# Substitutions in a nanobody designed against a cytochrome c family protein

The target is a cytochrome c family protein from Pseudomonadota, possibly a single domain of it.

Target sequence: MKRLVFIAGGGAALIGAALYAYTTVSAETDRVVLKDTDPVIVALGASVYEANCASCHGANLEGQANWRSPDEDGRLPAPPHDETGHTWHHDGDTLFRLTKYGTGALIGDPDYASNMPIYEGVLSDEEIIAVLSYIKSTWPDDVRARHDEMENRQ

Starting nanobody, numbered sequentially along the chain: QVQLQESGGGLVQPGGSLRLSCAASGRGFSLFAMGWFRQAPGKGREFVASISGSGDFTDYTDSVKGRFTISRDNAKNTMYLQMNNLKPEDTATYYCARLLLDLLSPDEELYDHWGQGTQVTVSS

Modelled complex:
């Protein structure tokens, strides 16, 4: 008669601990590193960029006019992805998370206004890595080297 | 909503040093460039220094170059201004500010959040 209560409690605690450990391990396992020297990845990235990014960021990565100033709605125009912009100021993992989840999610502000789509469920992780790798591959040698230095300090 | 709080101001003799701190609340500190501005009595607010979100890129106004060093510790959500070889003309209220985007700029209109300021006084 005393045996029925403790079996259910023990099982739930073990399942809860396993789920907690799984979520913490998964959150810490993979830092995205860009693959800007892999010609296969870069070629995929070029295709993804043309299909999903070029209409706003420019076929030559030049961005939109007046991109440094918010518009009347407080939204930023699409910045360049070349060396004149600020894409290369972020490491590959940050760029990946911004592209996949958006700035609002990363800062905990669901009302953050942005014209850039969130790509979770639209592009695969491999496609997001590929497009960012393509973008980096277009940067001048000194810019790529500085970005590599930032990546290595991670 | 981010809030910025400066500290580390004070009274110092010419040639002395101070280190200012700017503590930021909220998430995503490393996504934004930050800057320091100063305002002397009877003057407009002027740009001092800026730093990118990663901390890898910095810019300075000419009058402080070589004497002031901007830095940040993203694990502590804190930006710093190390001020060496202070001069009477460095006397001002110093403000930290967050840029709308991760791009260095001296243009105060591009900063969307400001601290309350900390007083630095350099006098013999």
């Amino acid at each position: 008669m005393k045996r029925l209560v403790f079996i259910a409690g023990g099982g739930a605690a073990l399942i809860g601990a396993a789920l907690y450990a799984y979520t913490t391990v998964s959150a810490e396992t993979d830092r995205v590193v860009l693959k800007d020297t892999d010609p296969v990845i870069v070629a995929l990235g070029a295709s993804v960029y043309e299909a999903n990014c070029a209409s706003c960021h420019g076929a030559n990565l030049e961005g939109q006019a007046n991109w440094r100033s918010p518009d009347e709605d407080g939204r930023l125009p699409a910045p360049p992805h070349d060396e004149t912009g600020h894409t290369w100021h972020h490491d590959g993992d940050t760029l990946f998370r911004l592209t996949k989840y958006g700035t609002g999610a990363l800062i905990g502000d669901p009302d953050y206004a942005s014209n850039m789509p969130i790509y979770e469920g639209v592009l695969s992780d491999e496609e997001i890595i590929a497009v960012l790798s393509y973008i980096k591959s277009t940067w001048p040698d000194d810019v790529r080297a500085r970005h590599d230095e930032m990546e290595n300090r991670q | 909503q981010v809030q910025l709080q400066e500290s580390g101001g004070g009274l110092v003799q010419p040639g002395g040093s101070l280190r200012l701190s700017c503590a930021a609340s909220g998430r995503g500190f490393s996504l934004f460039a930050m800057g320091w501005f100063r305002q002397a009595p009877g003057k407009g607010r002027e740009f001092v220094a800026s730093i990118s979100g990663s901390g890898d890129f910095t810019d300075y106004t000419d009058s402080v170059k070589g004497r002031f060093t901007i830095s940040r510790d993203n694990a502590k959500n804190t930006m710093y201004l190390q001020m060496n070889n202070l001069k009477p003309e460095d006397t001002a209220t110093y403000y930290c500010a967050r840029l709308l985007l991760d791009l260095l700029s001296p243009d105060e209109e591009l900063y969307d959040h400001w601290g309350q300021g900390t007083q630095v006084t350099v006098s013999s």

All structures and binding effects described here are computed, and none has been measured.

## 1. D56W

The first candidate places tryptophan at nanobody position 56 in CDR2, where aspartate forms a salt bridge with target R153. Predicted binding is essentially unchanged, so the starting design remains the baseline. The indole lies against target E149 and R153, and this broad contact may offset the lost charge pair.

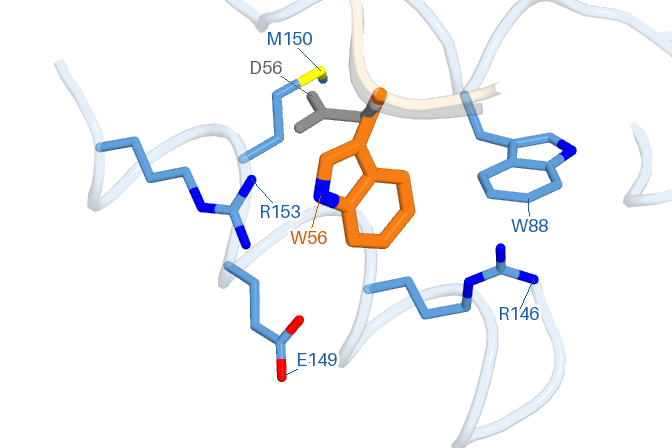
D56W near target E149, M150 and R153, with the old side chain in gray, the new one in orange and target residues in blue. Only one of the repeated predictions is pictured each time, with dashes for its possible hydrogen bonds; the text counts only contacts that most of the models share.

## 2. F32Y

In CDR1, F32 rests against target I107, and tyrosine adds a hydroxyl to its ring. The candidate underperforms in silico and is set aside. It has no reliable pose to inspect, but a polar group may be hard to accommodate beside an aliphatic side chain.

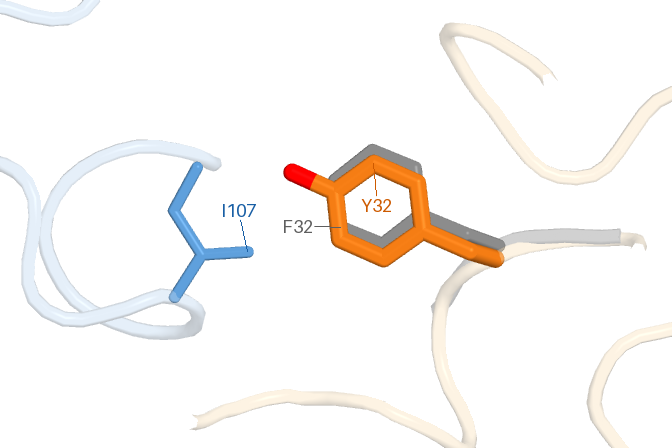
F32Y beside target I107.

## 3. S54T and L110E

S54 in CDR2 only grazes target H89 and M150, while L110 in CDR3 brushes target R68. Together, the substitutions are expected to enhance affinity, and this candidate becomes the baseline.

T54 now sits against target M150, E110 forms a salt bridge with target R68, and the nanobody's L101 gains contact with target W67. An added methyl beside methionine and a carboxylate beside arginine are both plausible benefits, but their contributions cannot be separated.

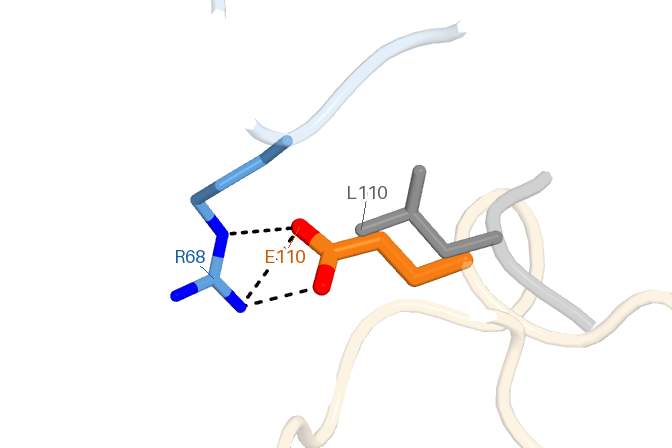
L110E beside target R68.

## 4. R27H

Histidine replaces R27, a CDR1 residue that lies along target I107. Predicted binding is reduced, and R27 stays. The binding geometry is uncertain, though a short ring probably cannot reproduce the reach of arginine's flexible chain.

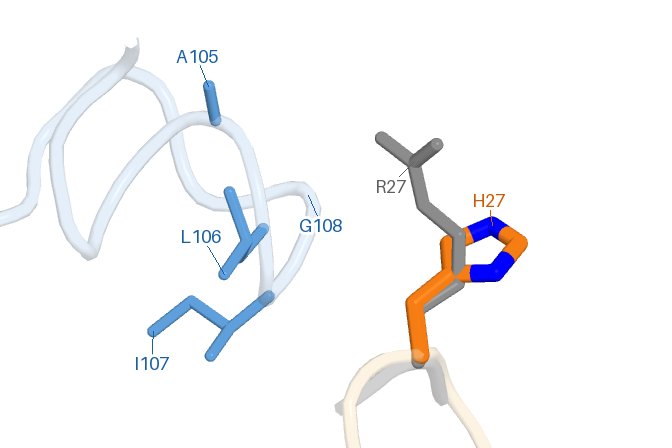
R27H near target A105, L106, I107 and G108.

## 5. L31I and T54V

L31 in CDR1 contacts target L98 and L106, and T54 contacts target M150. With isoleucine and valine in their places, the candidate comes out behind in the prediction, and neither is kept.

No dependable pose emerges. Isoleucine branches closer to the backbone than leucine, while valine trades threonine's hydroxyl for a methyl, and either change could be responsible.

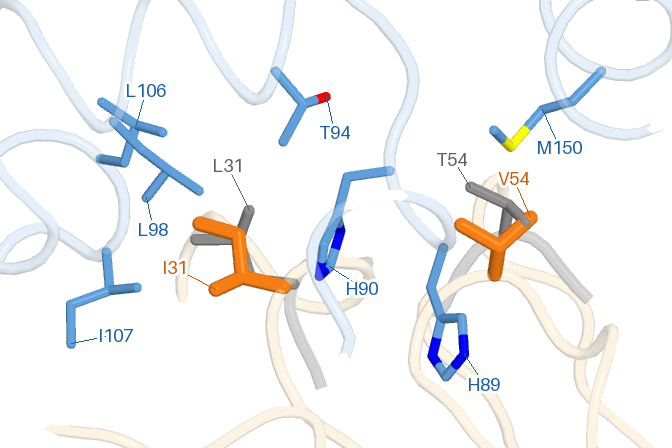
L31I and T54V, with target residues including L98, L106 and M150.

## 6. D56Q

Neutral glutamine replaces the aspartate that pairs with target R153. This substitution is expected to reduce affinity and is dropped. The model cannot place the candidate with confidence. One reading is that glutamine gives up the charge without supplying the broad surface that tryptophan offers.

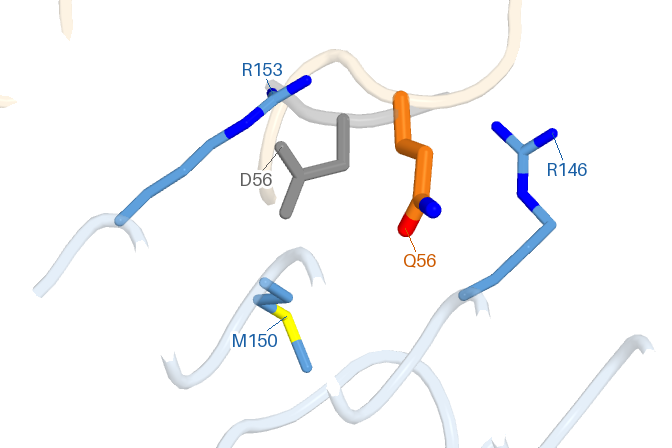
D56Q near target R146, M150 and R153.

## 7. S52T

S52 in CDR2 has no consistent contact with the target, and threonine enlarges it by a methyl group. The modelled interface improves, and T52 joins T54 and E110 in the baseline. The new residue only skims target H89, which hardly explains the gain. Its branched side chain may help steady the loop.

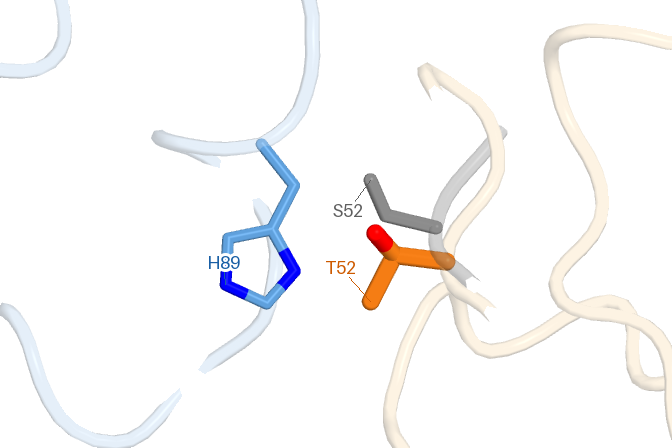
S52T near target H89.

## 8. F57V

Valine replaces F57, whose ring in CDR2 sits against target W88 and R146. The candidate underperforms in silico, so the baseline holds.

V57 loses target W88 and only just reaches R146. In CDR3, L100 gains contact with target P70 and L103 with target H89, without making up the difference. The likely cost is the missing ring, which suits the flat groups of tryptophan and arginine.

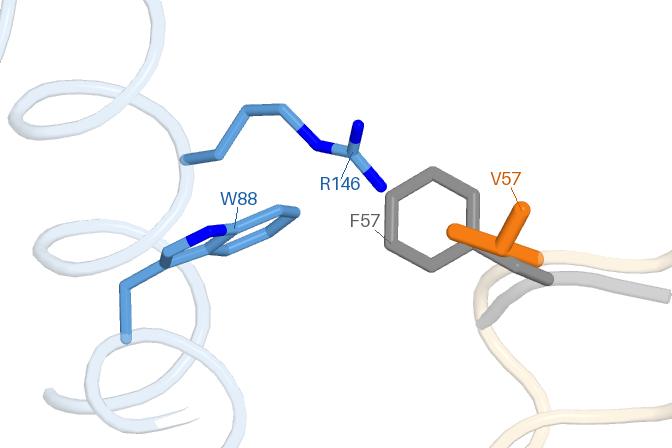
F57V beside target W88 and R146.

## 9. F57P and R98T

Here proline replaces the ring contacting target W88 and R146, and threonine replaces R98, a CDR3 residue with no steady target contact. Predicted binding is reduced, and both are discarded.

Like valine, P57 retains only a faint contact with target R146, while T98 stays off the target. Nanobody R27 gains contact with target G108, and the backbone hydrogen bond to target H86 shifts from D102 to L101. Losing the aromatic ring is again a plausible cause, though R98T may contribute.

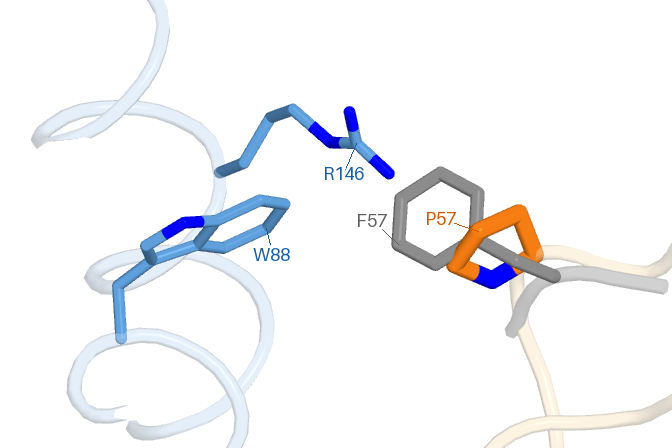
F57P beside target W88 and R146.

## 10. L101G

L101 in CDR3 nestles among target W67, R68, L76 and H86, and glycine removes its side chain entirely. The modelled interface deteriorates sharply, and L101 is retained. No trustworthy pose remains. Glycine probably leaves this largely nonpolar site unfilled and may also loosen the loop.

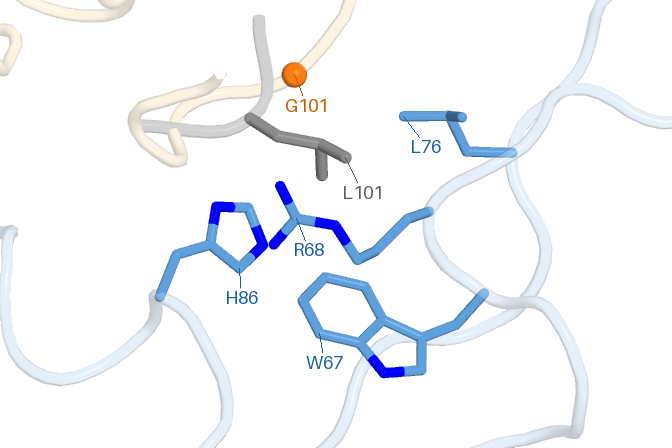
L101G among target W67, R68, L76 and H86.

## 11. R27V and D102N

In the baseline, R27 contacts target I107 and hydrogen-bonds to the backbone of target A105. D102 in CDR3 lies against target H86, H89 and H90, making backbone hydrogen bonds with H86 and H89. With valine and asparagine substituted, the candidate comes out far behind in the prediction and is not adopted.

Its pose is unresolved. Valine's side chain cannot donate a hydrogen bond, and asparagine removes a negative charge that may suit the histidine cluster. The pair does not reveal which matters more.

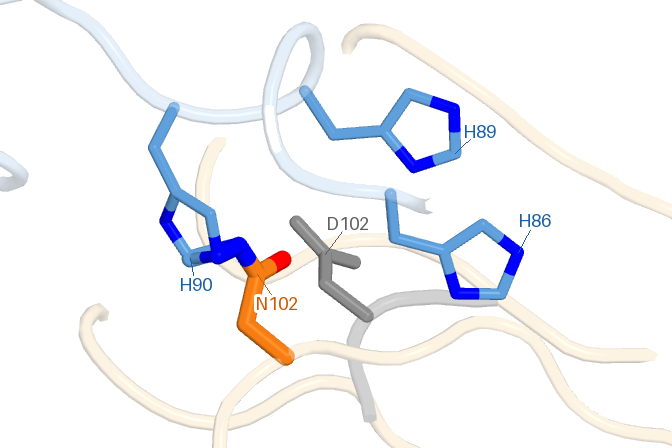
D102N beside target H86, H89 and H90.

## 12. T54L

The larger, nonpolar leucine replaces T54 next to target M150. The substitution is expected to reduce affinity, so threonine stays. L54 still touches target M150, and the contacts do not explain the decline. Both this candidate and the one carrying V54 lack the hydroxyl, hinting that a small polar residue suits the position.

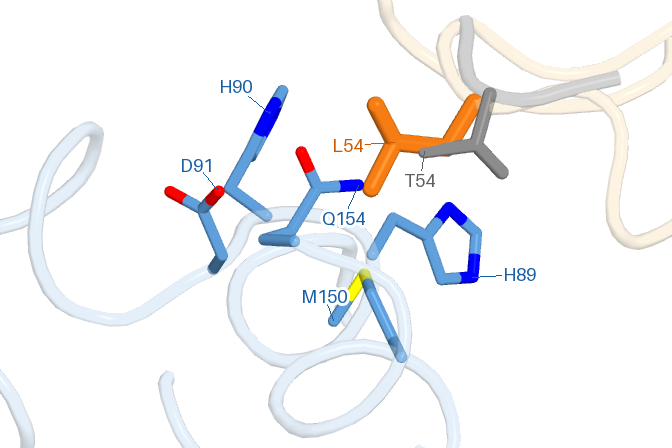
T54L near target H89, H90 and M150.

## 13. L103T and S105N

Both substitutions fall in CDR3, where L103 rests against target W67 and H86, and S105 lightly touches target R68. Predicted binding is greatly reduced, and the baseline stands.

The model settles on no clear arrangement. Shorter, more polar threonine would probably cover the two target rings less well than leucine, but an effect of N105 cannot be excluded.

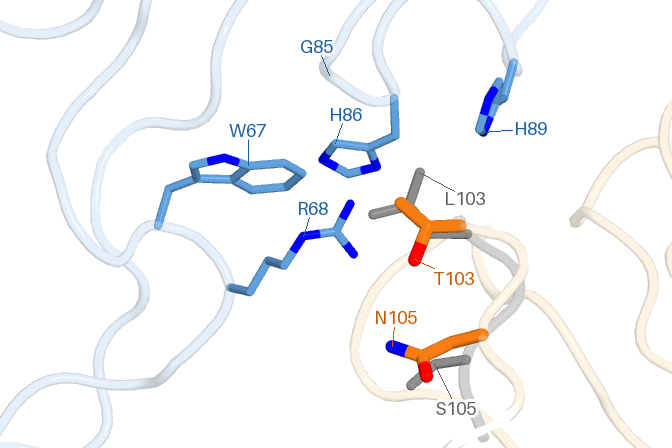
L103T and S105N near target W67, R68 and H86.

## 14. L99A

Alanine trims L99, a CDR3 residue without a persistent target contact. The candidate outperforms the baseline by a wide margin in silico and takes its place.

A99 does not engage the target either, but L100 gains contact with target P70, and L104 gains a backbone hydrogen bond with target R68. The effect therefore appears indirect: removing bulk may let CDR3 settle into a shape that fits the target more closely.

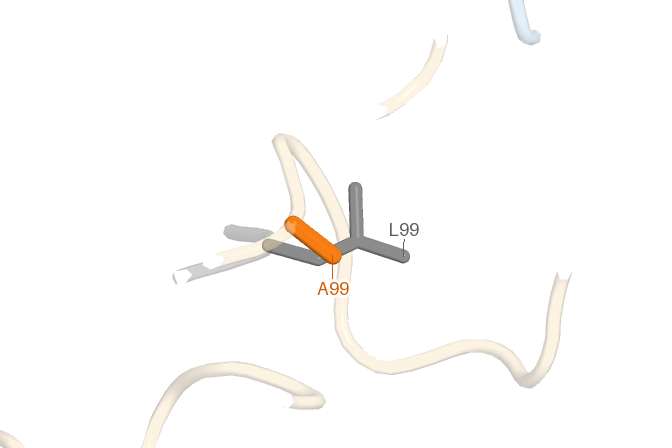
L99A, with no target residue close enough to be drawn.

## 15. D56F

Phenylalanine now replaces the aspartate in the salt bridge with target R153. The modelled interface deteriorates, and D56 is kept.

F56 touches target E149, M150 and R153, while T54 gains contact with target M150 and F57 with target H89. However, CDR3 loses the contacts of L100 with target L76 and D102 with target H86, along with the hydrogen bond from L104 to target R68. The ring may shift the nanobody at CDR3's expense. Tryptophan was tolerated on an earlier baseline, so the difference could reflect either the ring or its context.

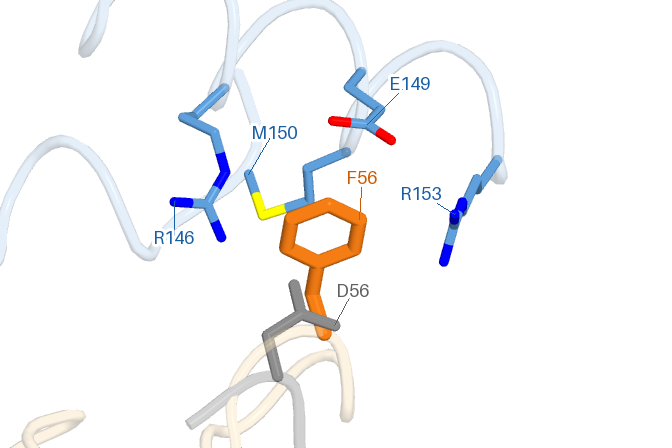
D56F near target E149, M150 and R153.

## 16. R27K and L31H

Lysine replaces R27, which contacts target I107 and the backbone of A105, and histidine replaces L31, which contacts target L98 and L106. The pair is expected to reduce affinity substantially and is not carried forward.

No convincing pose is found. Lysine keeps the charge but lacks arginine's hydrogen-bonding geometry, and histidine brings polarity to a hydrophobic patch. Either or both could account for the loss.

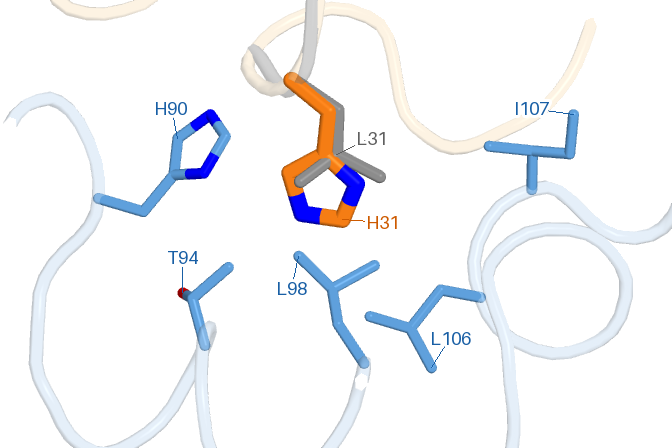
L31H, laid onto the earlier design's pose, near target L98, L106 and I107.

## 17. L100F and E109K

In CDR3, L100 lies against target P70 and L76, whereas E109 has no lasting target contact. With phenylalanine and lysine at these positions, predicted binding is about the same, and the baseline is retained. F100 touches the same target residues as leucine, and K109 remains unengaged. The ring seems to fit without adding anything useful.

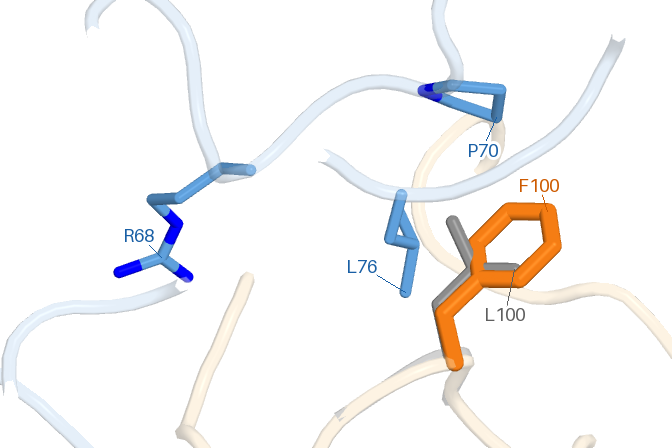
L100F near target R68, P70 and L76.

## 18. E109K

This candidate carries only the charge reversal at position 109, where glutamate makes no steady contact with the target. It comes out level in the prediction, leaving the baseline in place. Lysine finds no partner on the target either. This suggests that L100F is also roughly neutral, with no opposing effects hidden in the previous pair.

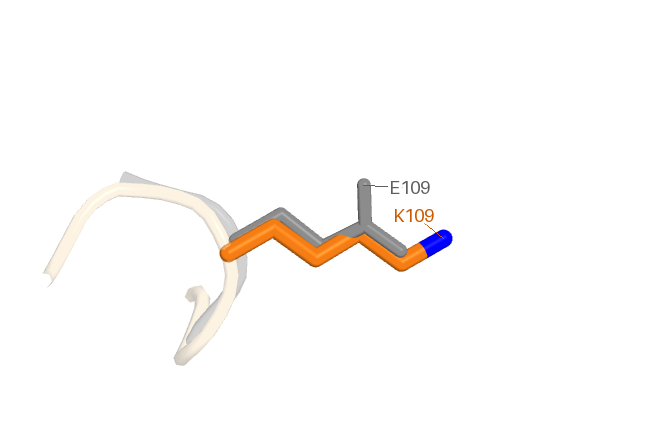
E109K, with no target residue close enough to be drawn.

## The resulting design

The best design is candidate 14, which carries S52T, S54T, L99A and L110E. It comes out far ahead of the starting nanobody in the prediction, with a confidently modelled interface.

Final sequence: QVQLQESGGGLVQPGGSLRLSCAASGRGFSLFAMGWFRQAPGKGREFVASITGTGDFTDYTDSVKGRFTISRDNAKNTMYLQMNNLKPEDTATYYCARALLDLLSPDEEEYDHWGQGTQVTVSS

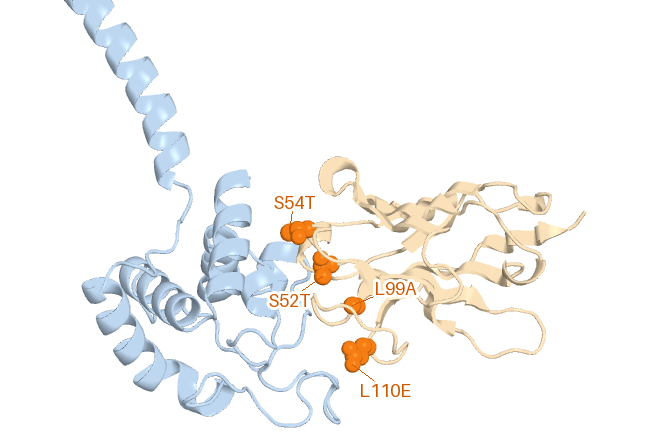
The final complex, with the target in pale blue, the nanobody in pale orange and side chains that differ from the start as orange spheres.

## What the target wants from a binder

In CDR3, the predictions favor leucines at 101 and 103 against the target surface around W67, R68 and H86, with D102 beside target H86, H89 and H90. Position 100 accepts leucine or phenylalanine against target P70 and L76. Target R68 offers a hydrogen bond to the L104 backbone and a salt bridge to E110. Position 109 tolerates either charge.

In CDR1, they favor L31 and F32 against the hydrophobic patch of target L98, L106 and I107, with R27 reaching the backbone of target A105. In CDR2, they favor an aromatic F57 against target W88 and R146, and D56 opposite target R153, where tryptophan is the only tested replacement that holds level. Residues with little or no target contact also matter, with threonine preferred at 52 and alanine at 99.

The predictions argue against stripping the side chain at 101, losing the ring at 57, adding a hydroxyl at 32, shortening 27 to histidine, or placing leucine at 54 or glutamine or phenylalanine at 56. The preferences for L31, T54 over serine, D102, L103 and E110 are less certain, because each rests on paired substitutions.